The target is alcohol dehydrogenase.

Target sequence: MKALVYEGPGKISLENKPKPELQAPGDAVVRVTLTTICGTDLHIIKGDVPTCEPGRTLGHEGVGVIESVGAAVTSLKPGDHVLISCISSCGKCANCRRGMYSHCETGGWILGHRIDGVQAEYVRVPHAETSLYKVPPGVDEEALVMLSGVAPASQDTRTSLS

Starting minibinder sequence: QRILAALIEGRLIIFLLRDDGRVFQGTAELPDFDPDRIERILVRLVAADEESRRYRFRVTFVDADGVTVRDVTVTAEELQ

This is the structural model for those sequences.
Amino acid sequence: MKALVYEGPGKISLENKPKPELQAPGDAVVRVTLTTICGTDLHIIKGDVPTCEPGRTLGHEGVGVIESVGAAVTSLKPGDHVLISCISSCGKCANCRRGMYSHCETGGWILGHRIDGVQAEYVRVPHAETSLYKVPPGVDEEALVMLSGVAPASQDTRTSLS
Amino acid sequence: QRILAALIEGRLIIFLLRDDGRVFQGTAELPDFDPDRIERILVRLVAADEESRRYRFRVTFVDADGVTVRDVTVTAEELQ
Repeated sequence: MKALVYEGPGKISLENKPKPELQAPGDAVVRVTLTTICGTDLHIIKGDVPTCEPGRTLGHEGVGVIESVGAAVTSLKPGDHVLISCISSCGKCANCRRGMYSHCETGGWILGHRIDGVQAEYVRVPHAETSLYKVPPGVDEEALVMLSGVAPASQDTRTSLS
Repeated sequence: QRILAALIEGRLIIFLLRDDGRVFQGTAELPDFDPDRIERILVRLVAADEESRRYRFRVTFVDADGVTVRDVTVTAEELQ
């Protein structure tokens, strides 16, 4: 699959990478349909995020269609349209139970940082049932991807591409 | 189709991935760019010409206050 890969400070490339596979029962594989660029991605590329290693697929904001789910995923199915949370959360650890999802013991800001992100054709989303949000059919997905931490001005400049 | 983009040291790079596997690339230089002033980058396809194999994008750079700090046009052509 095509992916936008961080290769170290000031370096990116469009690479062919293996299509992601399920690694845990709570995972989903999502076919990415729309992404955005956040200021955090710019800091990664500048080299200000040393925990993001070269070879990482970037991006943490997107929408897509579920391709497959792990055996523990029951509330989501292939073909569901979903918003991808920029914060992955297990919903079960002490921090998640306190509402501190960015401090999830096995999650937080991992997509496009600690694990491969959404700037690709496909992404593996861990903790899928608590990190993916179903989108009804016919909803404007460009408007939705902007709700994951969004500046209002984005809606005024977006096109309806299909 | 899918749109991927990155900004590297004042160079904007846009990729358009078609469902047929064809890839298009556009670039723009942004002198005096300060990445610390950018909250979000918006990429909008404004024209597509499949016969000429060109895609034109409008790219809007927005700060933390929602103010447009830059607006550029980028043309993407097929990458070999």

All structures and binding effects here are model predictions, and experiments might show something different.

Problem 1. The starting binder is the first baseline. What follows from mutating its second strand, with F to M at position 15 and L to W at position 17?

Solution. The variant is predicted to bind worse and is dropped. Neither it nor the starting binder has a reliable placement on the target, so contacts cannot explain the difference.

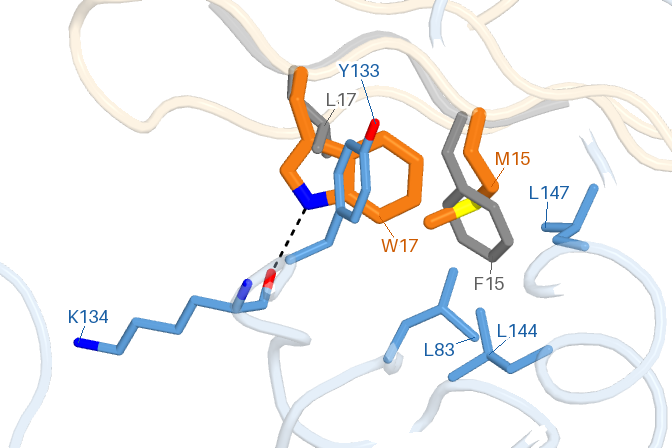
F to M at 15 and L to W at 17 near target L83, Y133 and L144, with the old binder laid onto the new pose (old side chains gray, new orange, target blue). These views use one predicted model apiece and draw its polar contacts as dashes; the discussion ignores those that don't recur across predictions.

Problem 2. What does F to I at position 15 do alone?

Solution. The modelled interaction gets weaker, so F15 stays. The pose remains uncertain, but the result suggests that a smaller, branched side chain is a poor substitute for this aromatic ring.

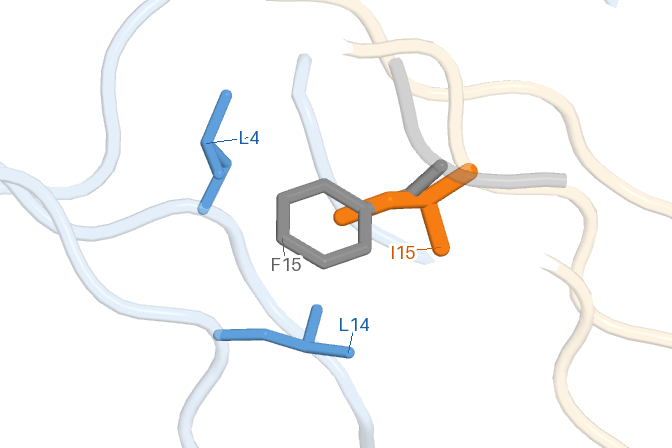
F to I at 15, with target L4 and L14.

Problem 3. How does the binder respond to E to V at position 39 and L to M at position 45, both in its fourth strand?

Solution. Predicted binding is about the same, and the baseline stands. Removing a charge and exchanging one hydrophobic residue for another leaves the binder without a settled pose.

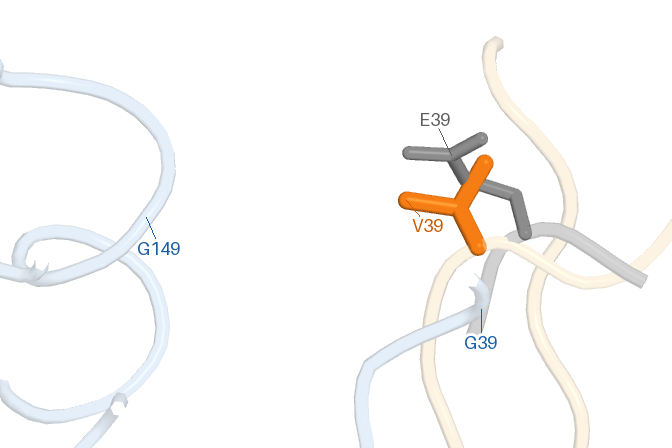
E to V at 39, with target G39 and G149.

Problem 4. What if F to M at position 15 comes with I to L at position 41, in the fourth strand?

Solution. This pair is predicted to bind worse and is discarded, with no trustworthy contacts to compare. Every variant lacking F15 has fared worse, though the mutation at 41 may also contribute.

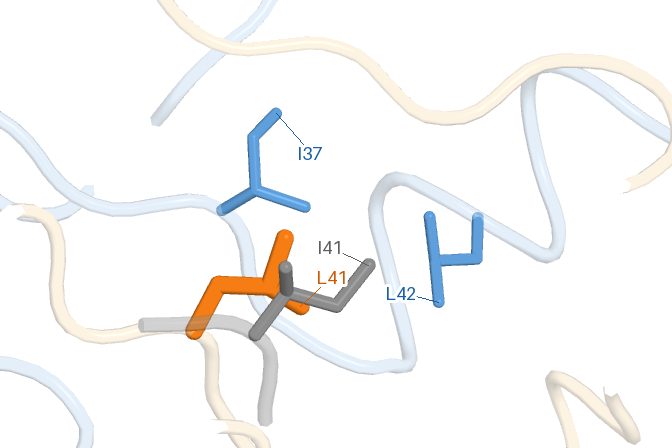
I to L at 41, with target I37 and L42.

Problem 5. What comes of A to F at position 6, in the first strand, with R to M at position 40, in the fourth?

Solution. The modelled interaction weakens, and neither mutation is kept. One adds bulk and the other removes a positive charge, but the unresolved pose does not show which matters.

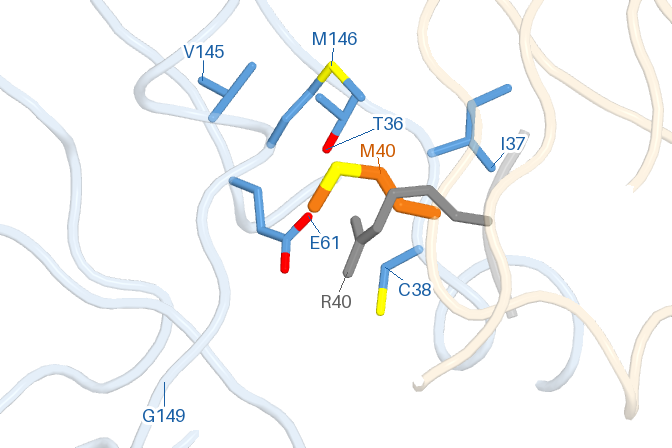
R to M at 40, with target T36, E61 and M146.

Problem 6. Does I to M at position 8, in a binder loop, make a difference?

Solution. The prediction hardly moves, so I8 remains. A more flexible hydrophobic side chain here leaves the binder's placement in doubt.

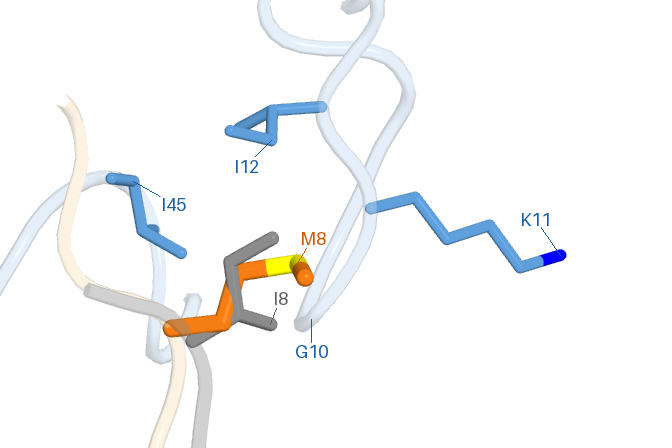
I to M at 8, with target G10, I12 and I45.

Problem 7. How does the first strand take L to Y at position 4 and A to W at position 6?

Solution. Predicted binding gets worse, and the baseline is unchanged. Both variants with an aromatic residue at 6 have lost ground, hinting at limited room, but each carries another mutation and neither has a dependable pose.

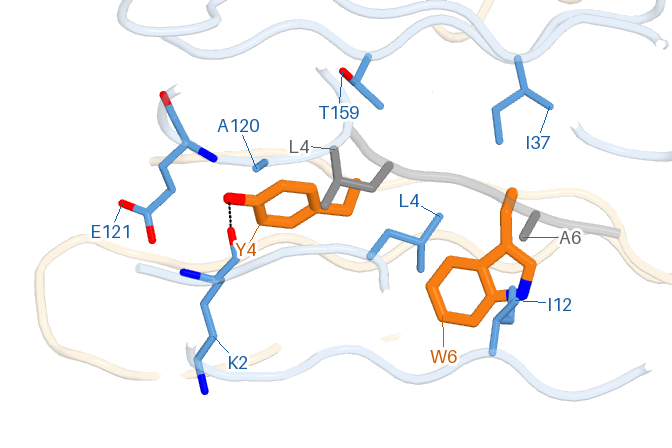
L to Y at 4 and A to W at 6, with target L4, I37 and E121.

Problem 8. What happens with L to M at loop position 7 and V to I at position 69, in the sixth strand?

Solution. The modelled interaction gets stronger, and both mutations enter the baseline. The binder now takes a defined pose, with M7 against target L42, a hydrophobic helix residue that suits methionine's nonpolar chain. Binder I69 makes no lasting target contact. That makes M7 the more obvious explanation, but the two are not tested separately.

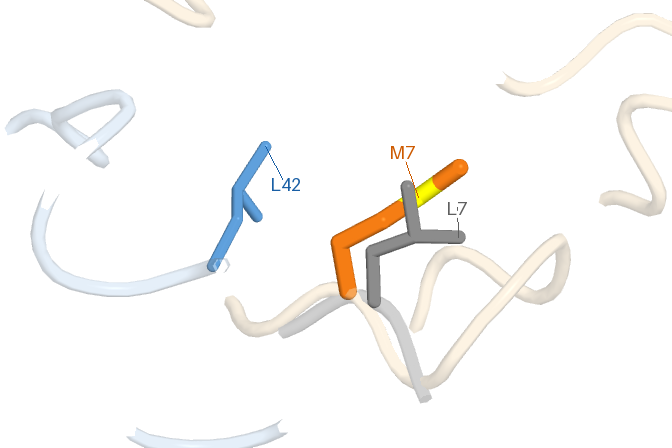
L to M at 7, with target L42.

Problem 9. What is the effect of F to Y at position 33, in a binder loop?

Solution. The design is predicted to bind far better, and Y33 is carried forward. Both rings rest on target L42, and the added hydroxyl has no evident partner, so the local contact does not explain the size of the gain.

Elsewhere, binder R2 gains a hydrogen bond to the backbone of target E121 and leaves the like charge of target R31. Binder I13 and F15 now meet target I12, while binder I8 leaves target G10 and I12. The tyrosine may therefore favor a better seating of the whole binder.

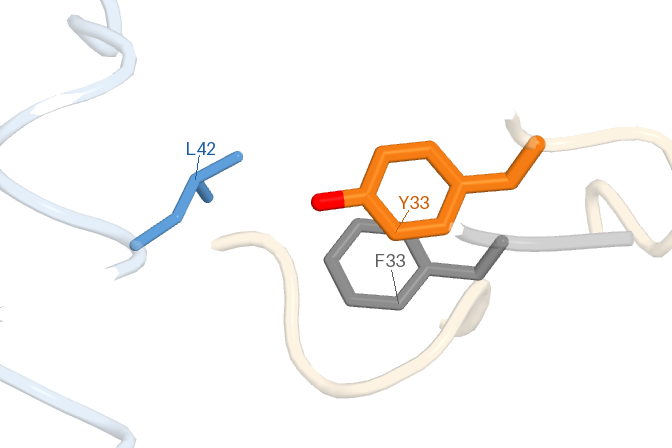
F to Y at 33, with target L42.

Problem 10. What does L to Y at position 17 do to this baseline?

Solution. The modelled interaction becomes much weaker, so L17 is retained. Tyrosine keeps leucine's packing against target K2 and E121 and even adds a hydrogen bond to the backbone of target K2. However, binder R2 loses its packing and backbone hydrogen bond with target E121. The larger ring may disturb the local fit, which would be consistent with the tryptophan variant in step 1.

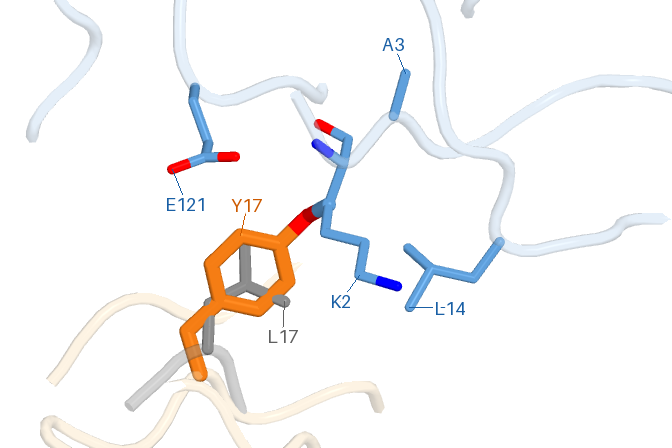
L to Y at 17, with target K2 and E121.

Problem 11. How does E to N at position 39 compare?

Solution. There is essentially no change in predicted binding, and E39 stays. Asparagine removes a negative charge near target E61 and preserves the hydrogen bond between the binder's backbone and that of target G39. The repulsion apparently costs little, and the backbone bond needs no particular side chain.

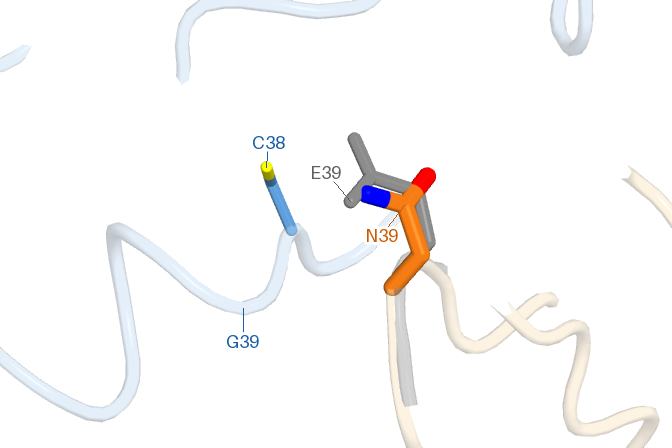
E to N at 39, with target C38 and G39.

Problem 12. What results from A to R at position 5, in the first strand?

Solution. The variant is predicted to bind far worse and is set aside. Binder A5 sits against target I37, with a backbone hydrogen bond to target Q119. With arginine, the binder no longer has a reliable pose. A long, charged side chain probably cannot fit where a methyl group meets a hydrophobic neighbor.

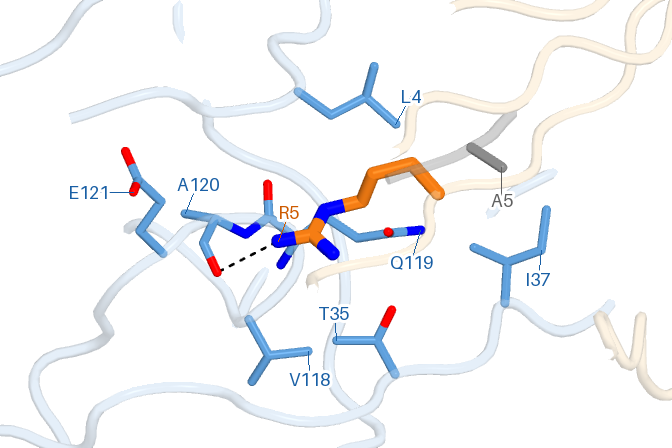
A to R at 5, with target I37 and Q119.

Problem 13. What about V to T at position 23, in the third strand, with I to T at loop position 38?

Solution. The modelled interaction is about as strong as before, and the baseline holds. Threonine resembles valine in shape and keeps its contact with target L14. Binder I38 only grazes target G39, so little is lost when T38 has no steady contact. Binder E39 also stops lying close to target E61, again without a net benefit.

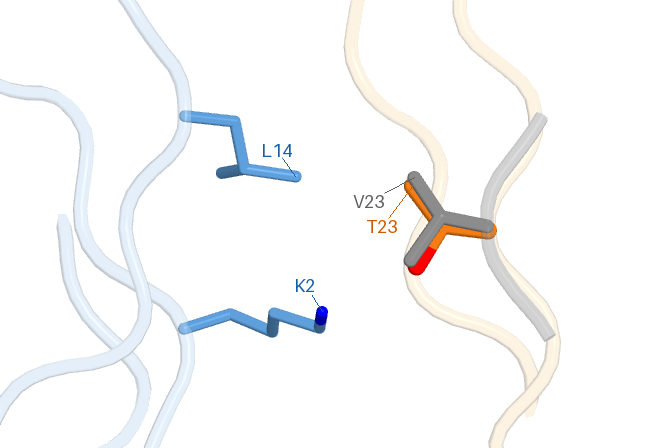
V to T at 23, with target K2 and L14.

Problem 14. How does the binder fare with L to T at position 4 and Y to L at position 33?

Solution. Predicted binding is much worse, and both mutations are dropped. In the baseline, binder L4 nestles among target A3, L4, Q119 and A120, while Y33 covers target L42. The variant has no dependable pose. Shrinking side chains at both patches plausibly removes too much packing, though their shares cannot be separated.

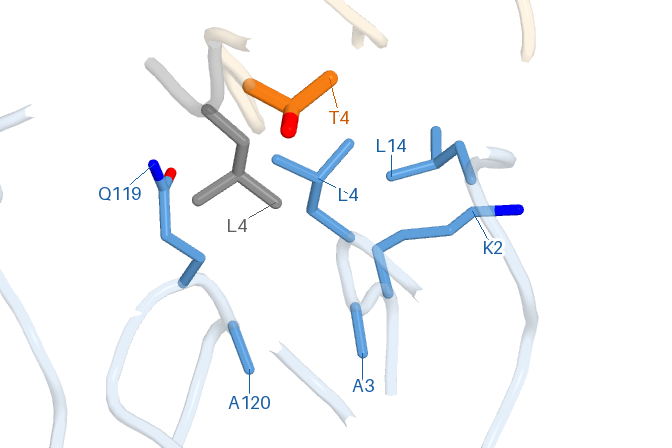
L to T at 4, with target A3, L4, Q119 and A120 and the variant laid onto the earlier design's pose.

Problem 15. What follows from L to F at position 42 and R to Y at position 44, both in the fourth strand?

Solution. The modelled interaction weakens sharply, and the pair is not kept. Binder L42 touches target L34, T36, E142 and M146, whereas phenylalanine retains only M146. Tyrosine at 44 still lies against target E142 but cannot form arginine's salt bridge. Either loss could matter.

Binder F15 also leaves target I12, and binder R2 trades its bonds to target E121 for contacts with target V32, T35 and V118.

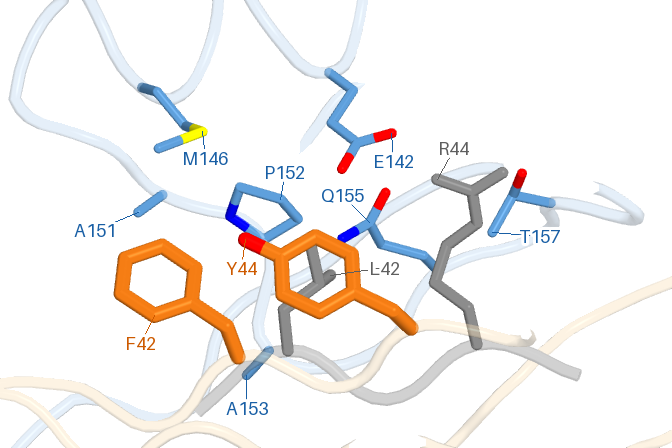
L to F at 42 and R to Y at 44, with target E142 and M146.

Problem 16. What happens with Y to M at position 33 and R to K at position 44?

Solution. This design is predicted to bind worse, leaving the baseline in place. Lysine preserves both the packing and the salt bridge with target E142, but M33 fails to hold target L42. Binder M7 loses that residue too, and binder L4 parts from target L4.

Several shifts from step 9 reverse: binder R2 loses its backbone bond to target E121 and returns near target R31, and binder I8 returns to target G10 and I12. This points toward the missing tyrosine, without excluding a role for lysine.

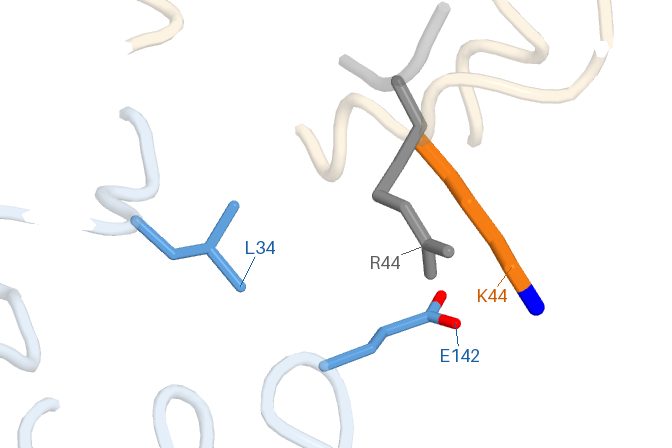
R to K at 44, with target L34 and E142.

Problem 17. What is the outcome of I to P at position 8 with R to N at position 53, in the fifth strand?

Solution. The modelled interaction strengthens, and both mutations join the baseline. Binder I8 lies against target I45, whereas P8 meets target I12. Position 53 has no steady target contact before or after.

Binder E9 now touches target G10, binder P35 packs against target L42, and binder D36 forms a hydrogen bond with target H43. Meanwhile, binder M7 leaves target L42, and binder R2 gives up its salt bridge and backbone bond with target E121, so those contacts appear dispensable. Proline may restrain the loop in a useful shape, but its effect is not isolated.

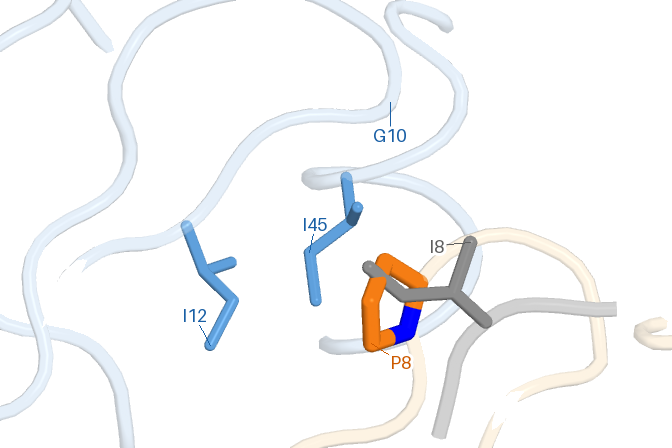
I to P at 8, with target G10, I12 and I45.

Problem 18. What comes of R to A at position 2, in the first strand, with D to G at loop position 36?

Solution. The variant is predicted to bind worse, so R2 and D36 stay. In this baseline, R2 packs against target V32 and T33 and forms hydrogen bonds with target T35 and the backbones of target V32, V118 and A120. Alanine merely brushes target V32 and T33. Glycine loses the bond to target H43, and binder L4 slips off target A3.

Binder I3 gains backbone hydrogen bonds with target T33 and T35 and packing on target L34, but these apparently do not compensate for the combined losses.

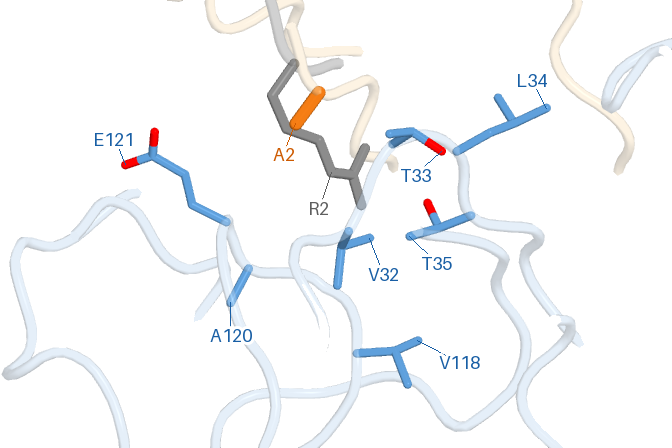
R to A at 2, with target V32, T35, V118 and A120.

The best design is the one from step 17, which has a confidently modelled interface and is predicted to bind far better than the start. It carries L to M at position 7, I to P at position 8, F to Y at position 33, R to N at position 53 and V to I at position 69.

Final sequence: QRILAAMPEGRLIIFLLRDDGRVFQGTAELPDYDPDRIERILVRLVAADEESNRYRFRVTFVDADGVTIRDVTVTAEELQ

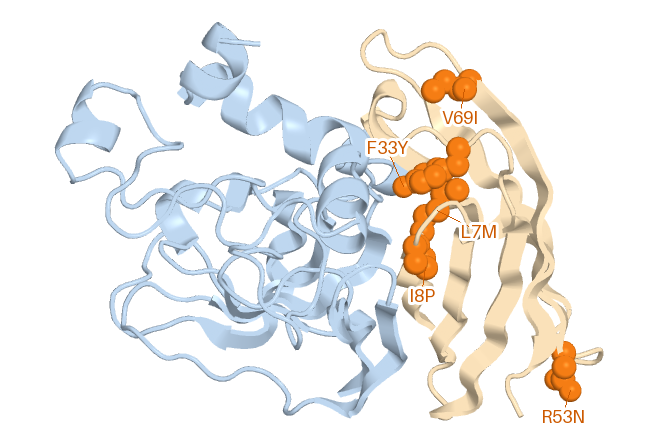
The final complex, with the target pale blue, the binder pale orange and side chains that differ from the start as orange spheres.

Against this target, the predictions favor closely fitting nonpolar side chains supported by polar anchors. In the binder's first strand, these are an arginine at 2 that reaches target backbone groups, leucine at 4 against target A3, L4, Q119 and A120, and a small residue at 5 beside target I37. The second strand does best with phenylalanine at 15, against target L4 and L14, and leucine at 17, against target K2 and E121.

At the target helix bearing L42 and H43, the clearest predicted preference is tyrosine at binder position 33, accompanied by P35 and the hydrogen-bonding D36. Proline at 8, against target I12, also belongs to the favored arrangement. In the fourth strand, binder positions 39 and 41 form backbone bonds with target G39 and I37, and binder L42 packs on target T36 and M146. Positive charges at binder positions 40 and 44 pair with target E61 and E142.

The predictions argue against arginine at 5, tyrosine at 17 and isoleucine at 15. With less certainty, because the mutations come in pairs, they also disfavor aromatics at 6, 42 and 44, nonaromatic residues at 33, and removing the polar side chains at 2 and 36.